# Antibody mutations against a molybdate transport regulator

The target was the molybdate transport system regulatory protein from Glaciimonas.

Target sequence: MIDSKSIRLRVMRGDVIAFGPGKAALLLAIAEHGSISAAARSLEMSYRRAWMLVEEMNVSFQQPLVATATGGANGGGARITELARTILTRYERMSLKAAQAVAQDMAYIETLMIAEDKAFFAE

Starting antibody Fv, with heavy (HC) and light (LC) chains each numbered sequentially: VH: QVQLQESGGDLVKPGGSLRLSCAASGFSFDLIPMNWVRQAPGKGLEWLSSISGAGEYINYADSVKGRFTISRDNAKNSLYLQMNSLRAEDTAVYYCARSQRKSLFNYWIAYWGQGTLVTVSS VL: QSALTQPPSASGSPGQSVTISCTGTSSDVGRYNYISWYQQHPGKAPKLMIYEVSKRPSGVPDRFSGSKSGNTASLTVSGLQAEDEADYFCSSSNLFAISVFGGGTKLTVL

Predicted structure:
């Protein structure tokens, strides 16, 4: 019943993931660490990949989600915008609602999965 | 750097009420789930309540449900615990605690305040 | 009582290794990999030592390690030192930030 942790939502725009778990995690990490490089390290993600996700977010929405400050008060780092905070709040809400809505079905599916301490190969 | 400072612990009589506060700094408070955890003298840690970043999802331990109310004020970076109908067994150090997540699906309590003592006695 | 069971005490001599167990259900330990461990010295707040079963936060020495097998998570303290004498708690958390703690283990360094 708590295996709702395995549910992952993606907001699709055609074939492109406009927003999803990876982009949400990166925004949270940028908000926590104040730079794209520190955020990438905290997620065990390459700087190049983090930079590409930031660029995707900044061109996918009506306003930028990440602002960079060259030589700014945050040590030439990065911050998330008010639009990014709004999207994160909505995405968290969506994720929790989905987890609650499927909790019974997920719990039932879990009863059909193998136990960690039992051999799967009875056959 | 993450800082959490509880206040409002006091001596109260059974049946009384008390409101605890926690001032938070060093992180985007409105993005992070927050917790209250208590520890009775000589006993273990007991999780009491959590509240989501936006304040929309709240959970309570059965031991305090109906008597305690968690709330947050994101404009003031503050977390609260309203404690009503206090009992002797509510005597404990009360910790404000911040969750951490690597993603939306991985949570753990990562940061703790120093605690505030609540004593419920005649 | 908590849903996570720990031995009430453990002990070892300086330089030895000590393992503290934390046993729960498959939903708490085995399936989810969200076990964390906390160290608490008397009069102090708990300190995170291990998260996600086996990961160490920055600043925690590598002589602290975590693992799991089945429904049992384990904290191992190798190269035991006097300052490791403390209470140790395991915890499991879910997506809704509902947490459960083990009853705690008092580690004594002999």
């Amino acid at each position: 019943m708590i295996d709702s942790k395995s549910i992952r939502l993606r907001v699709m725009r055609g074939d492109v993931i406009a927003f999803g778990p990876g982009k949400a995690a990166l925004l949270l990490a940028i908000a926590e660490h104040g730079s794209i490089s520190a955020a990438a390290r905290s997620l065990e993600m390459s700087y190049r990949r983090a930079w590409m996700l930031v660029e995707e977010m900044n061109v996918s929405f009506q306003q930028p989600l990440v602002a960079t400050a060259t030589g700014g008060a945050n040590g030439g780092g990065a911050r998330i915008t008010e639009l990014a905070r709004t999207i994160l709040t909505r995405y968290e809400r969506m994720s929790l609602k989905a987890a609650q809505a499927v909790a019974q079905d997920m719990a039932y599916i879990e009863t059909l999965m193998i136990a960690e301490d039992k051999a799967f190969f009875a056959e | 750097q993450v800082q959490l400072q509880e206040s409002g612990g006091d001596l109260v009589k059974p049946g009384g009420s008390l409101r605890l506060s926690c001032a938070a700094s060093g992180f985007s408070f409105d993005l992070i789930p927050m917790n209250w955890v208590r520890q009775a003298p000589g006993k273990g840690l007991e999780w009491l309540s959590s509240i989501s970043g936006a304040g929309e999802y709240i959970n309570y331990a059965d031991s305090v449900k109906g008597r305690f109310t968690i709330s947050r004020d994101n404009a003031k970076n503050s977390l609260y615990l309203q404690m009503n109908s206090l009992r002797a067994e509510d005597t404990a150090v009360y910790y404000c605690a911040r969750s951490q997540r690597k993603s939306l699906f991985n949570y753990w309590i990562a940061y703790w305040g120093q605690g505030t003592l609540v004593t419920v006695s005649s | 009582q908590s849903a996570l069971t720990q031995p009430p005490s453990a002990s070892g001599s300086p330089g030895q290794s000590v393992t503290i167990s934390c046993t729960g259900t498959s939903s708490d330990v085995g399936r989810y990999n969200y076990i964390s461990w906390y160290q608490q010295h008397p009069g102090k707040a708990p300190k995170l030592m291990i998260y996600e079963v086996s990961k160490r936060p920055s600043g925690v020495p590598d002589r602290f390690s975590g693992s799991k097998s089945g429904n049992t998570a384990s904290l191992t303290v190798s190269g035991l030192q006097a300052e490791d004498e403390a209470d140790y708690f395991c915890s499991s958390s879910n997506l809704f930030a509902i947490s459960v703690f083990g009853g705690g283990t008092k580690l004594t360094v002999l």

All structures and binding effects described here were computed, and none was measured.

## 1. HC Tyr57 to Phe, LC Leu95 to Ile

HC Tyr57, in CDR-H2, packed against target Leu96 and Gln100, while LC Leu95, in CDR-L3, also touched target Leu96. Predicted affinity rose, and this mutant became the running best.

HC Phe57 lay against target Arg93 and Leu96, LC Ile95 kept the Leu96 contact, and HC Ser28 lost its hydrogen bond to target Arg85. A ring without a hydroxyl may have suited this partly nonpolar helix surface, though either mutation could have supplied the gain.

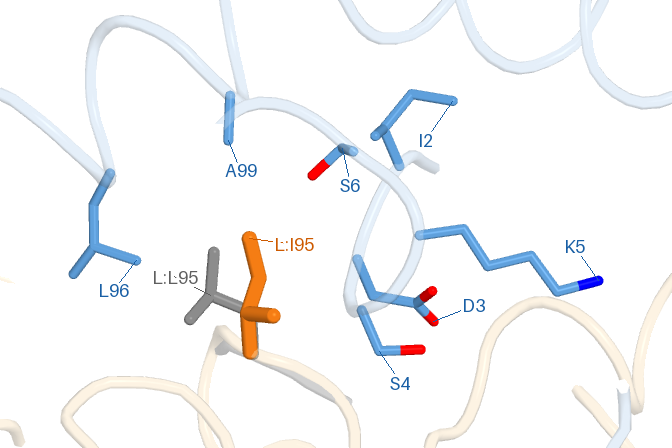
LC Leu95 to Ile near target Leu96 and Ala99, with the old side chain gray, the new one orange and target residues blue. The close-ups each come from a single predicted structure, whose polar contacts are dashed; only those that persist from model to model count as bonds in the text.

## 2. HC Phe57 to Pro, LC Asn94 to Gly

HC Phe57 covered target Arg93 and Leu96, whereas LC Asn94, in CDR-L3, only grazed target Met1 and Asp3. The predicted effect was strongly negative.

The antibody could not be placed reliably on the target. Proline removed the aromatic surface and restricted the backbone, while glycine may have loosened its own loop.

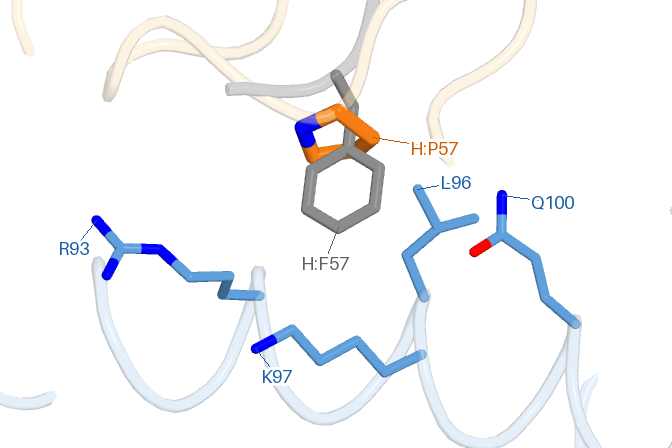
HC Phe57 to Pro, with target Arg93, Leu96, Lys97 and Gln100.

## 3. HC Glu56 to Val, HC Tyr107 to Pro

HC Glu56, in CDR-H2, formed a salt bridge with target Arg93; HC Tyr107, in CDR-H3, had no stable contact. The pair was predicted to diminish binding.

HC Val56 hardly reached Arg93, and HC Pro107 stayed off the target. The antibody shifted, gaining some contacts but losing a salt bridge between LC Lys55 and target Glu44. Removing the charge opposite Arg93 was a plausible cause.

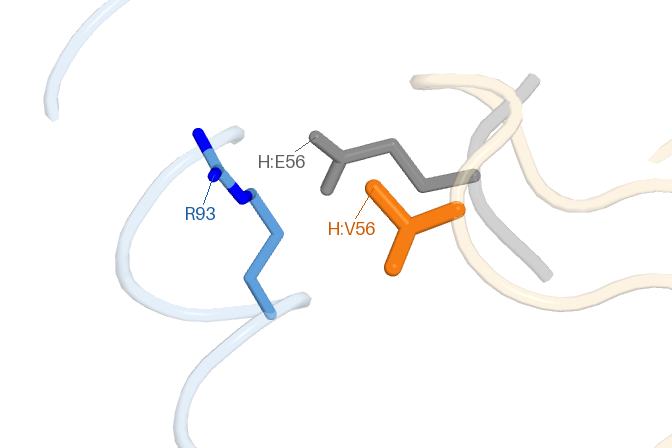
HC Glu56 to Val, with target Arg93.

## 4. HC Asp30 to Leu, HC Gly53 to Asn

HC Asp30, in CDR-H1, made a salt bridge with target Arg85, and HC Gly53, in CDR-H2, made no lasting contact. Predicted affinity fell steeply.

No dependable binding arrangement emerged. Leucine could not pair with the arginine's charge, a likely cost, although asparagine may have contributed.

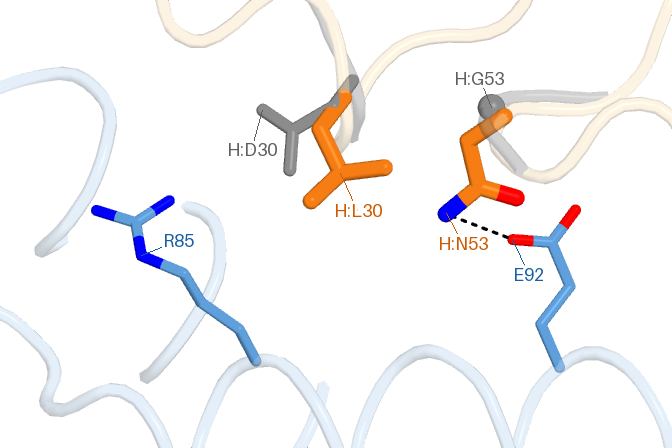
HC Asp30 to Leu and HC Gly53 to Asn, with target Arg85 and Glu92.

## 5. HC Ser28 to His, HC Leu31 to Pro

Both mutations lay in CDR-H1, where HC Ser28 brushed target Ala31 and Arg85 and HC Leu31 packed against Arg85. A large decrease in affinity was predicted.

The modelled complex was too uncertain to assign contacts. Proline may have distorted the loop next to HC Asp30, or histidine may have crowded it.

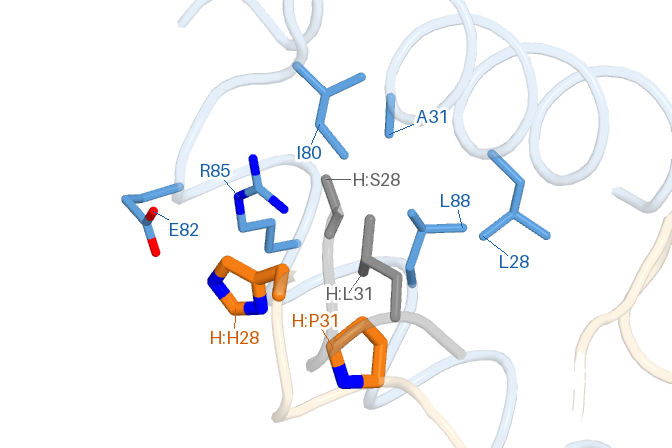
HC Ser28 to His and HC Leu31 to Pro, with target Leu28, Ala31, Arg85 and Leu88.

## 6. HC Leu31 to Tyr, LC Ile95 to Tyr

HC Leu31 rested on target Arg85, and LC Ile95 on target Leu96. These mutations were predicted to diminish binding greatly.

The antibody's position was unresolved. Two aliphatic side chains had become larger rings with polar tips, and either might have fitted poorly.

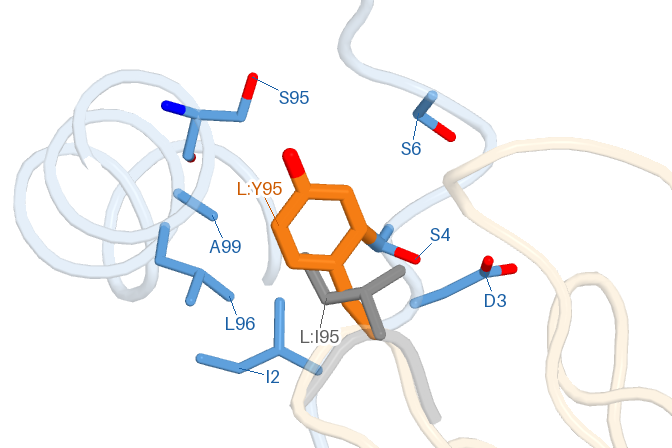
LC Ile95 to Tyr, with target Ser6, Ser95, Leu96 and Ala99.

## 7. HC Asp30 to Ser, LC Tyr34 to His

HC Asp30 paired with target Arg85, while LC Tyr34, in CDR-L1, had no consistent partner in the running best. Predicted affinity decreased.

HC Ser30 made no stable contact. The antibody moved, with hydrogen bonds forming from LC His34 to target Asp3 and from LC Tyr32 to target Glu110. These apparently did not repay the lost salt bridges from HC Asp30 and LC Lys55.

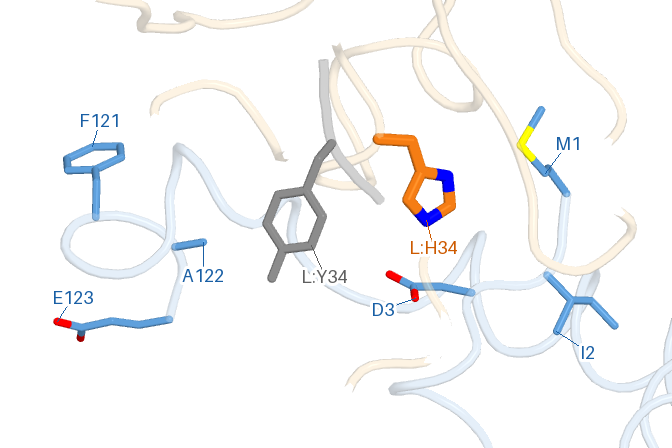
LC Tyr34 to His, with target Met1, Ile2 and Asp3.

## 8. HC Leu31 to Phe, HC Glu56 to Gly

HC Leu31 touched target Arg85, and HC Glu56 bridged to target Arg93. The predicted effect was negative.

No trustworthy placement was found. Glycine necessarily gave up the salt bridge, so the phenylalanine could not be blamed alone.

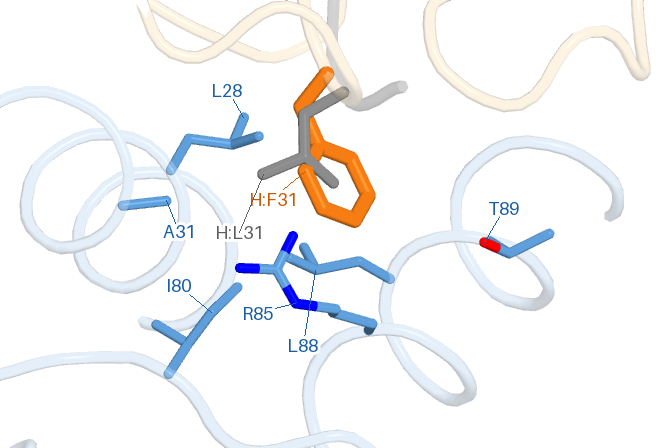
HC Leu31 to Phe, with target Leu28, Arg85, Leu88 and Thr89.

## 9. HC Leu31 to Phe, HC Phe57 to Leu

This mutant exchanged the side chains of HC Leu31, beside target Arg85, and HC Phe57, on target Arg93 and Leu96. Predicted affinity fell sharply.

The binding geometry was again uncertain. Since overall composition was unchanged, shape at each site probably mattered more than general hydrophobicity.

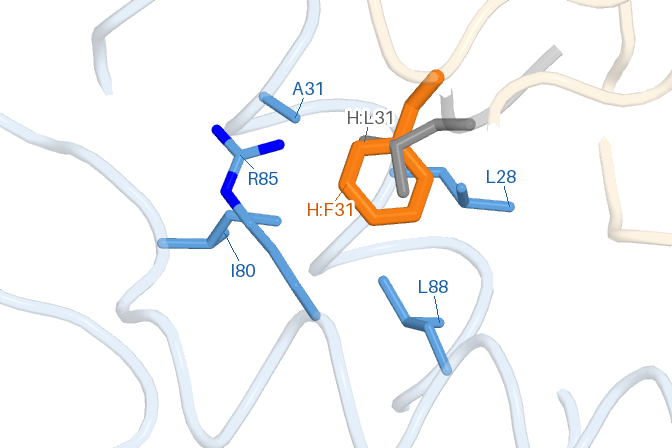
HC Leu31 to Phe, with target Leu28, Ile80, Arg85 and Leu88.

## 10. HC Ser52 to His, HC Tyr107 to Ser

HC Ser52, in CDR-H2, just reached target Glu92, and HC Tyr107 had no regular contact. The pair was predicted to boost binding and was carried into the running best.

HC His52 hydrogen-bonded to Glu92 and packed against target Leu96, while HC Ser107 remained out of contact. HC Glu56 added packing on target Arg93, and HC Arg101 left target Leu28. Histidine plausibly helped by offering both a donor and a flat ring, though its effect was not isolated.

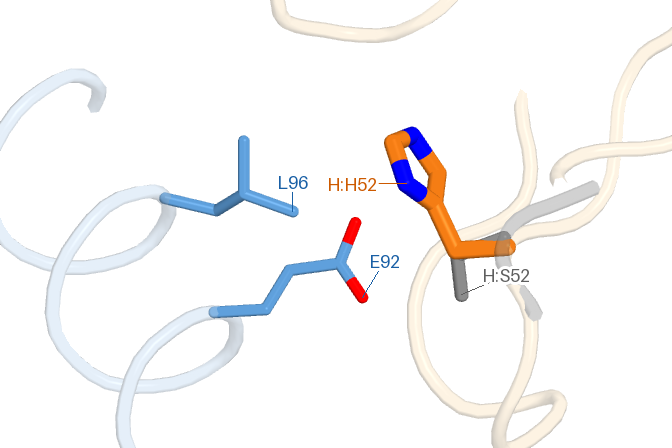
HC Ser52 to His, with target Glu92 and Leu96.

## 11. HC Ile32 to Ser, LC Ile98 to Val

Neither HC Ile32, in CDR-H1, nor LC Ile98, in CDR-L3, touched the target steadily. Predicted affinity increased, and both mutations were kept.

The new side chains made no steady contacts either, but the antibody repositioned. HC Gln100 packed against and hydrogen-bonded to target Glu32, and HC Arg101 regained target Leu28. HC Leu104 left Leu28, and HC His52 lost its hydrogen bond. The benefit was presumably indirect, perhaps through altered loop packing.

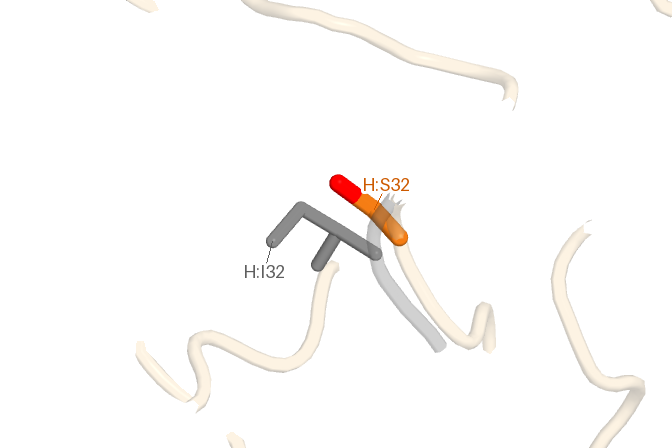
HC Ile32 to Ser, with no target residue near enough to be drawn.

## 12. HC Gly53 to Leu, HC Glu56 to Asp

HC Gly53 lightly touched target Glu92, while HC Glu56 packed and formed a salt bridge with target Arg93. The predicted effect was positive, making this the running best.

HC Leu53 lay against target Thr89 and Glu92, with a backbone hydrogen bond to Glu92. HC Asp56 preserved both Arg93 interactions, and HC His52 recovered its hydrogen bond, although HC Phe57 left target Arg93 and Lys97. Leucine probably filled unused space along the helix while the shorter acid maintained the charge pair.

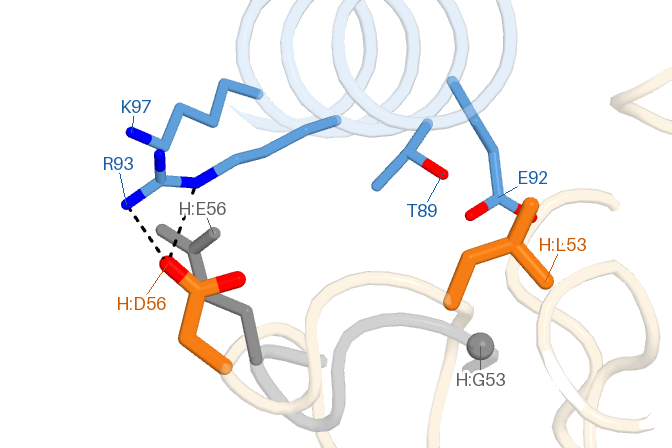
HC Gly53 to Leu and HC Glu56 to Asp, with target Thr89, Glu92 and Arg93.

## 13. HC His52 to Ile, HC Trp108 to Tyr

HC His52 hydrogen-bonded to target Glu92 and packed on Glu92 and Leu96; HC Trp108, in CDR-H3, had no persistent contact. Predicted affinity fell.

HC Ile52 retained only Leu96, and HC Tyr108 stayed off the target. The antibody shifted, and HC Leu53 lost its backbone hydrogen bond. Nonpolar packing alone seemed a poor substitute for engaging Glu92, although tyrosine could have acted indirectly.

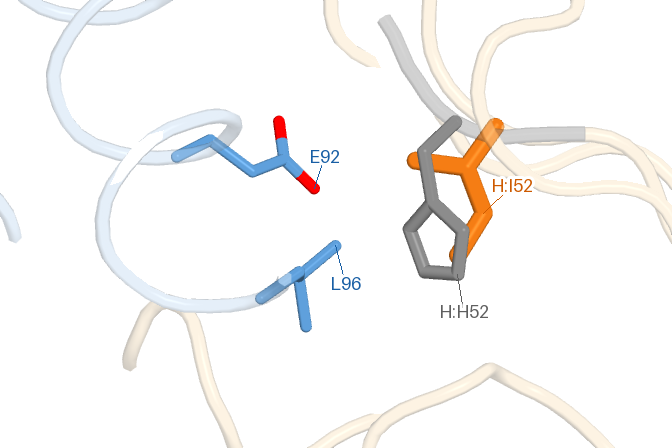
HC His52 to Ile, with target Glu92 and Leu96.

## 14. HC Leu31 to Ala, HC Phe57 to Leu

HC Leu31 now packed against target Arg85 and Leu88, and HC Phe57 against target Leu96 and Gln100. Predicted affinity decreased greatly.

The complex could not be modelled with confidence. Both side chains had shrunk, probably weakening packing at two separate points on the same helix.

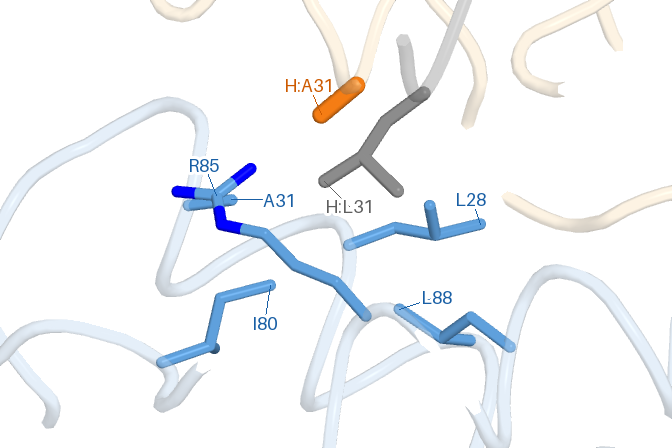
HC Leu31 to Ala, with target Leu28, Arg85 and Leu88.

## 15. HC Leu31 to Tyr, LC Asn33 to Arg

HC Leu31 contacted target Arg85 and Leu88, whereas LC Asn33, in CDR-L1, had no steady partner. The predicted effect was large and negative.

HC Tyr31 kept both contacts and added target Ala31 and Ile80, while LC Arg33 skimmed target Met1 and Asp3. However, the antibody shifted, HC His52 lost its hydrogen bond, and HC Phe105 left target Ser6 and Ala99. The larger ring may have gained local contact at the expense of the wider fit.

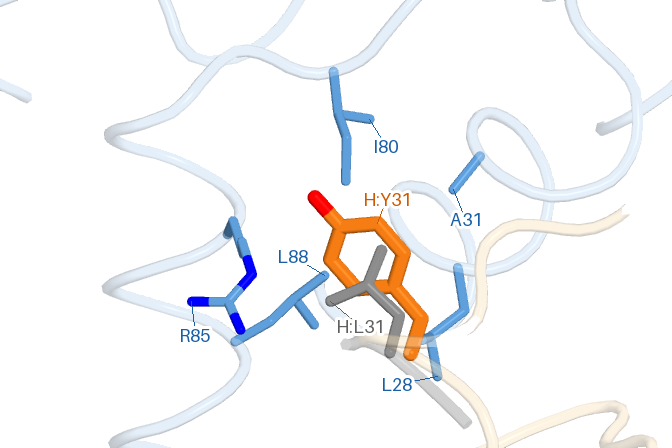
HC Leu31 to Tyr, with target Ala31, Ile80, Arg85 and Leu88.

## What the predictions favored

Mutant 12, which included the mutations of mutants 1, 10 and 11, was the best overall. Its predicted affinity was far above that of the starting antibody, and its interface was modelled confidently.

Final sequences: VH: QVQLQESGGDLVKPGGSLRLSCAASGFSFDLSPMNWVRQAPGKGLEWLSSIHLAGDFINYADSVKGRFTISRDNAKNSLYLQMNSLRAEDTAVYYCARSQRKSLFNSWIAYWGQGTLVTVSS VL: QSALTQPPSASGSPGQSVTISCTGTSSDVGRYNYISWYQQHPGKAPKLMIYEVSKRPSGVPDRFSGSKSGNTASLTVSGLQAEDEADYFCSSSNIFAVSVFGGGTKLTVL

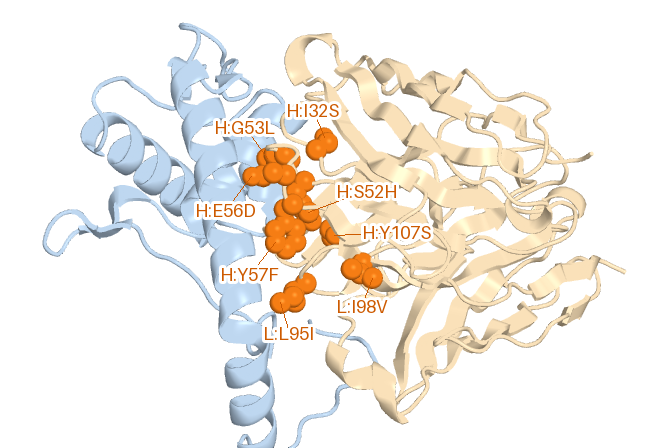
The final complex, with the target pale blue, the antibody pale orange and side chains differing from the start as orange spheres.

The predictions favored a mainly HC interface along the target helix from Arg85 to Gln100. Its arginines called for acids: HC Asp30 opposite Arg85, and Asp or Glu at HC 56 opposite Arg93. Target Glu92 suited hydrogen bonding and positive charge, supplied by HC His52, HC Leu53 through a backbone bond, and HC Arg101. On another helix, target Glu32 paired with HC Arg98 and HC Gln100.

Packing favored leucine at HC 31 against target Arg85 and Leu88, leucine at HC 53 against target Thr89 and Glu92, and an aromatic ring at HC 57 against target Leu96 and Gln100. HC Leu104, HC Phe105 and LC Phe96, none of them varied, covered more of the helix, including target Tyr91, Ser95 and Ala99.

Every mutant changed two residues, so individual assignments remained inferences. With that caution, the predictions argued against neutralizing HC 30 or HC 56, making HC 52 purely nonpolar, removing the aromatic ring at HC 57, or replacing HC Leu31 with a smaller, aromatic or proline residue.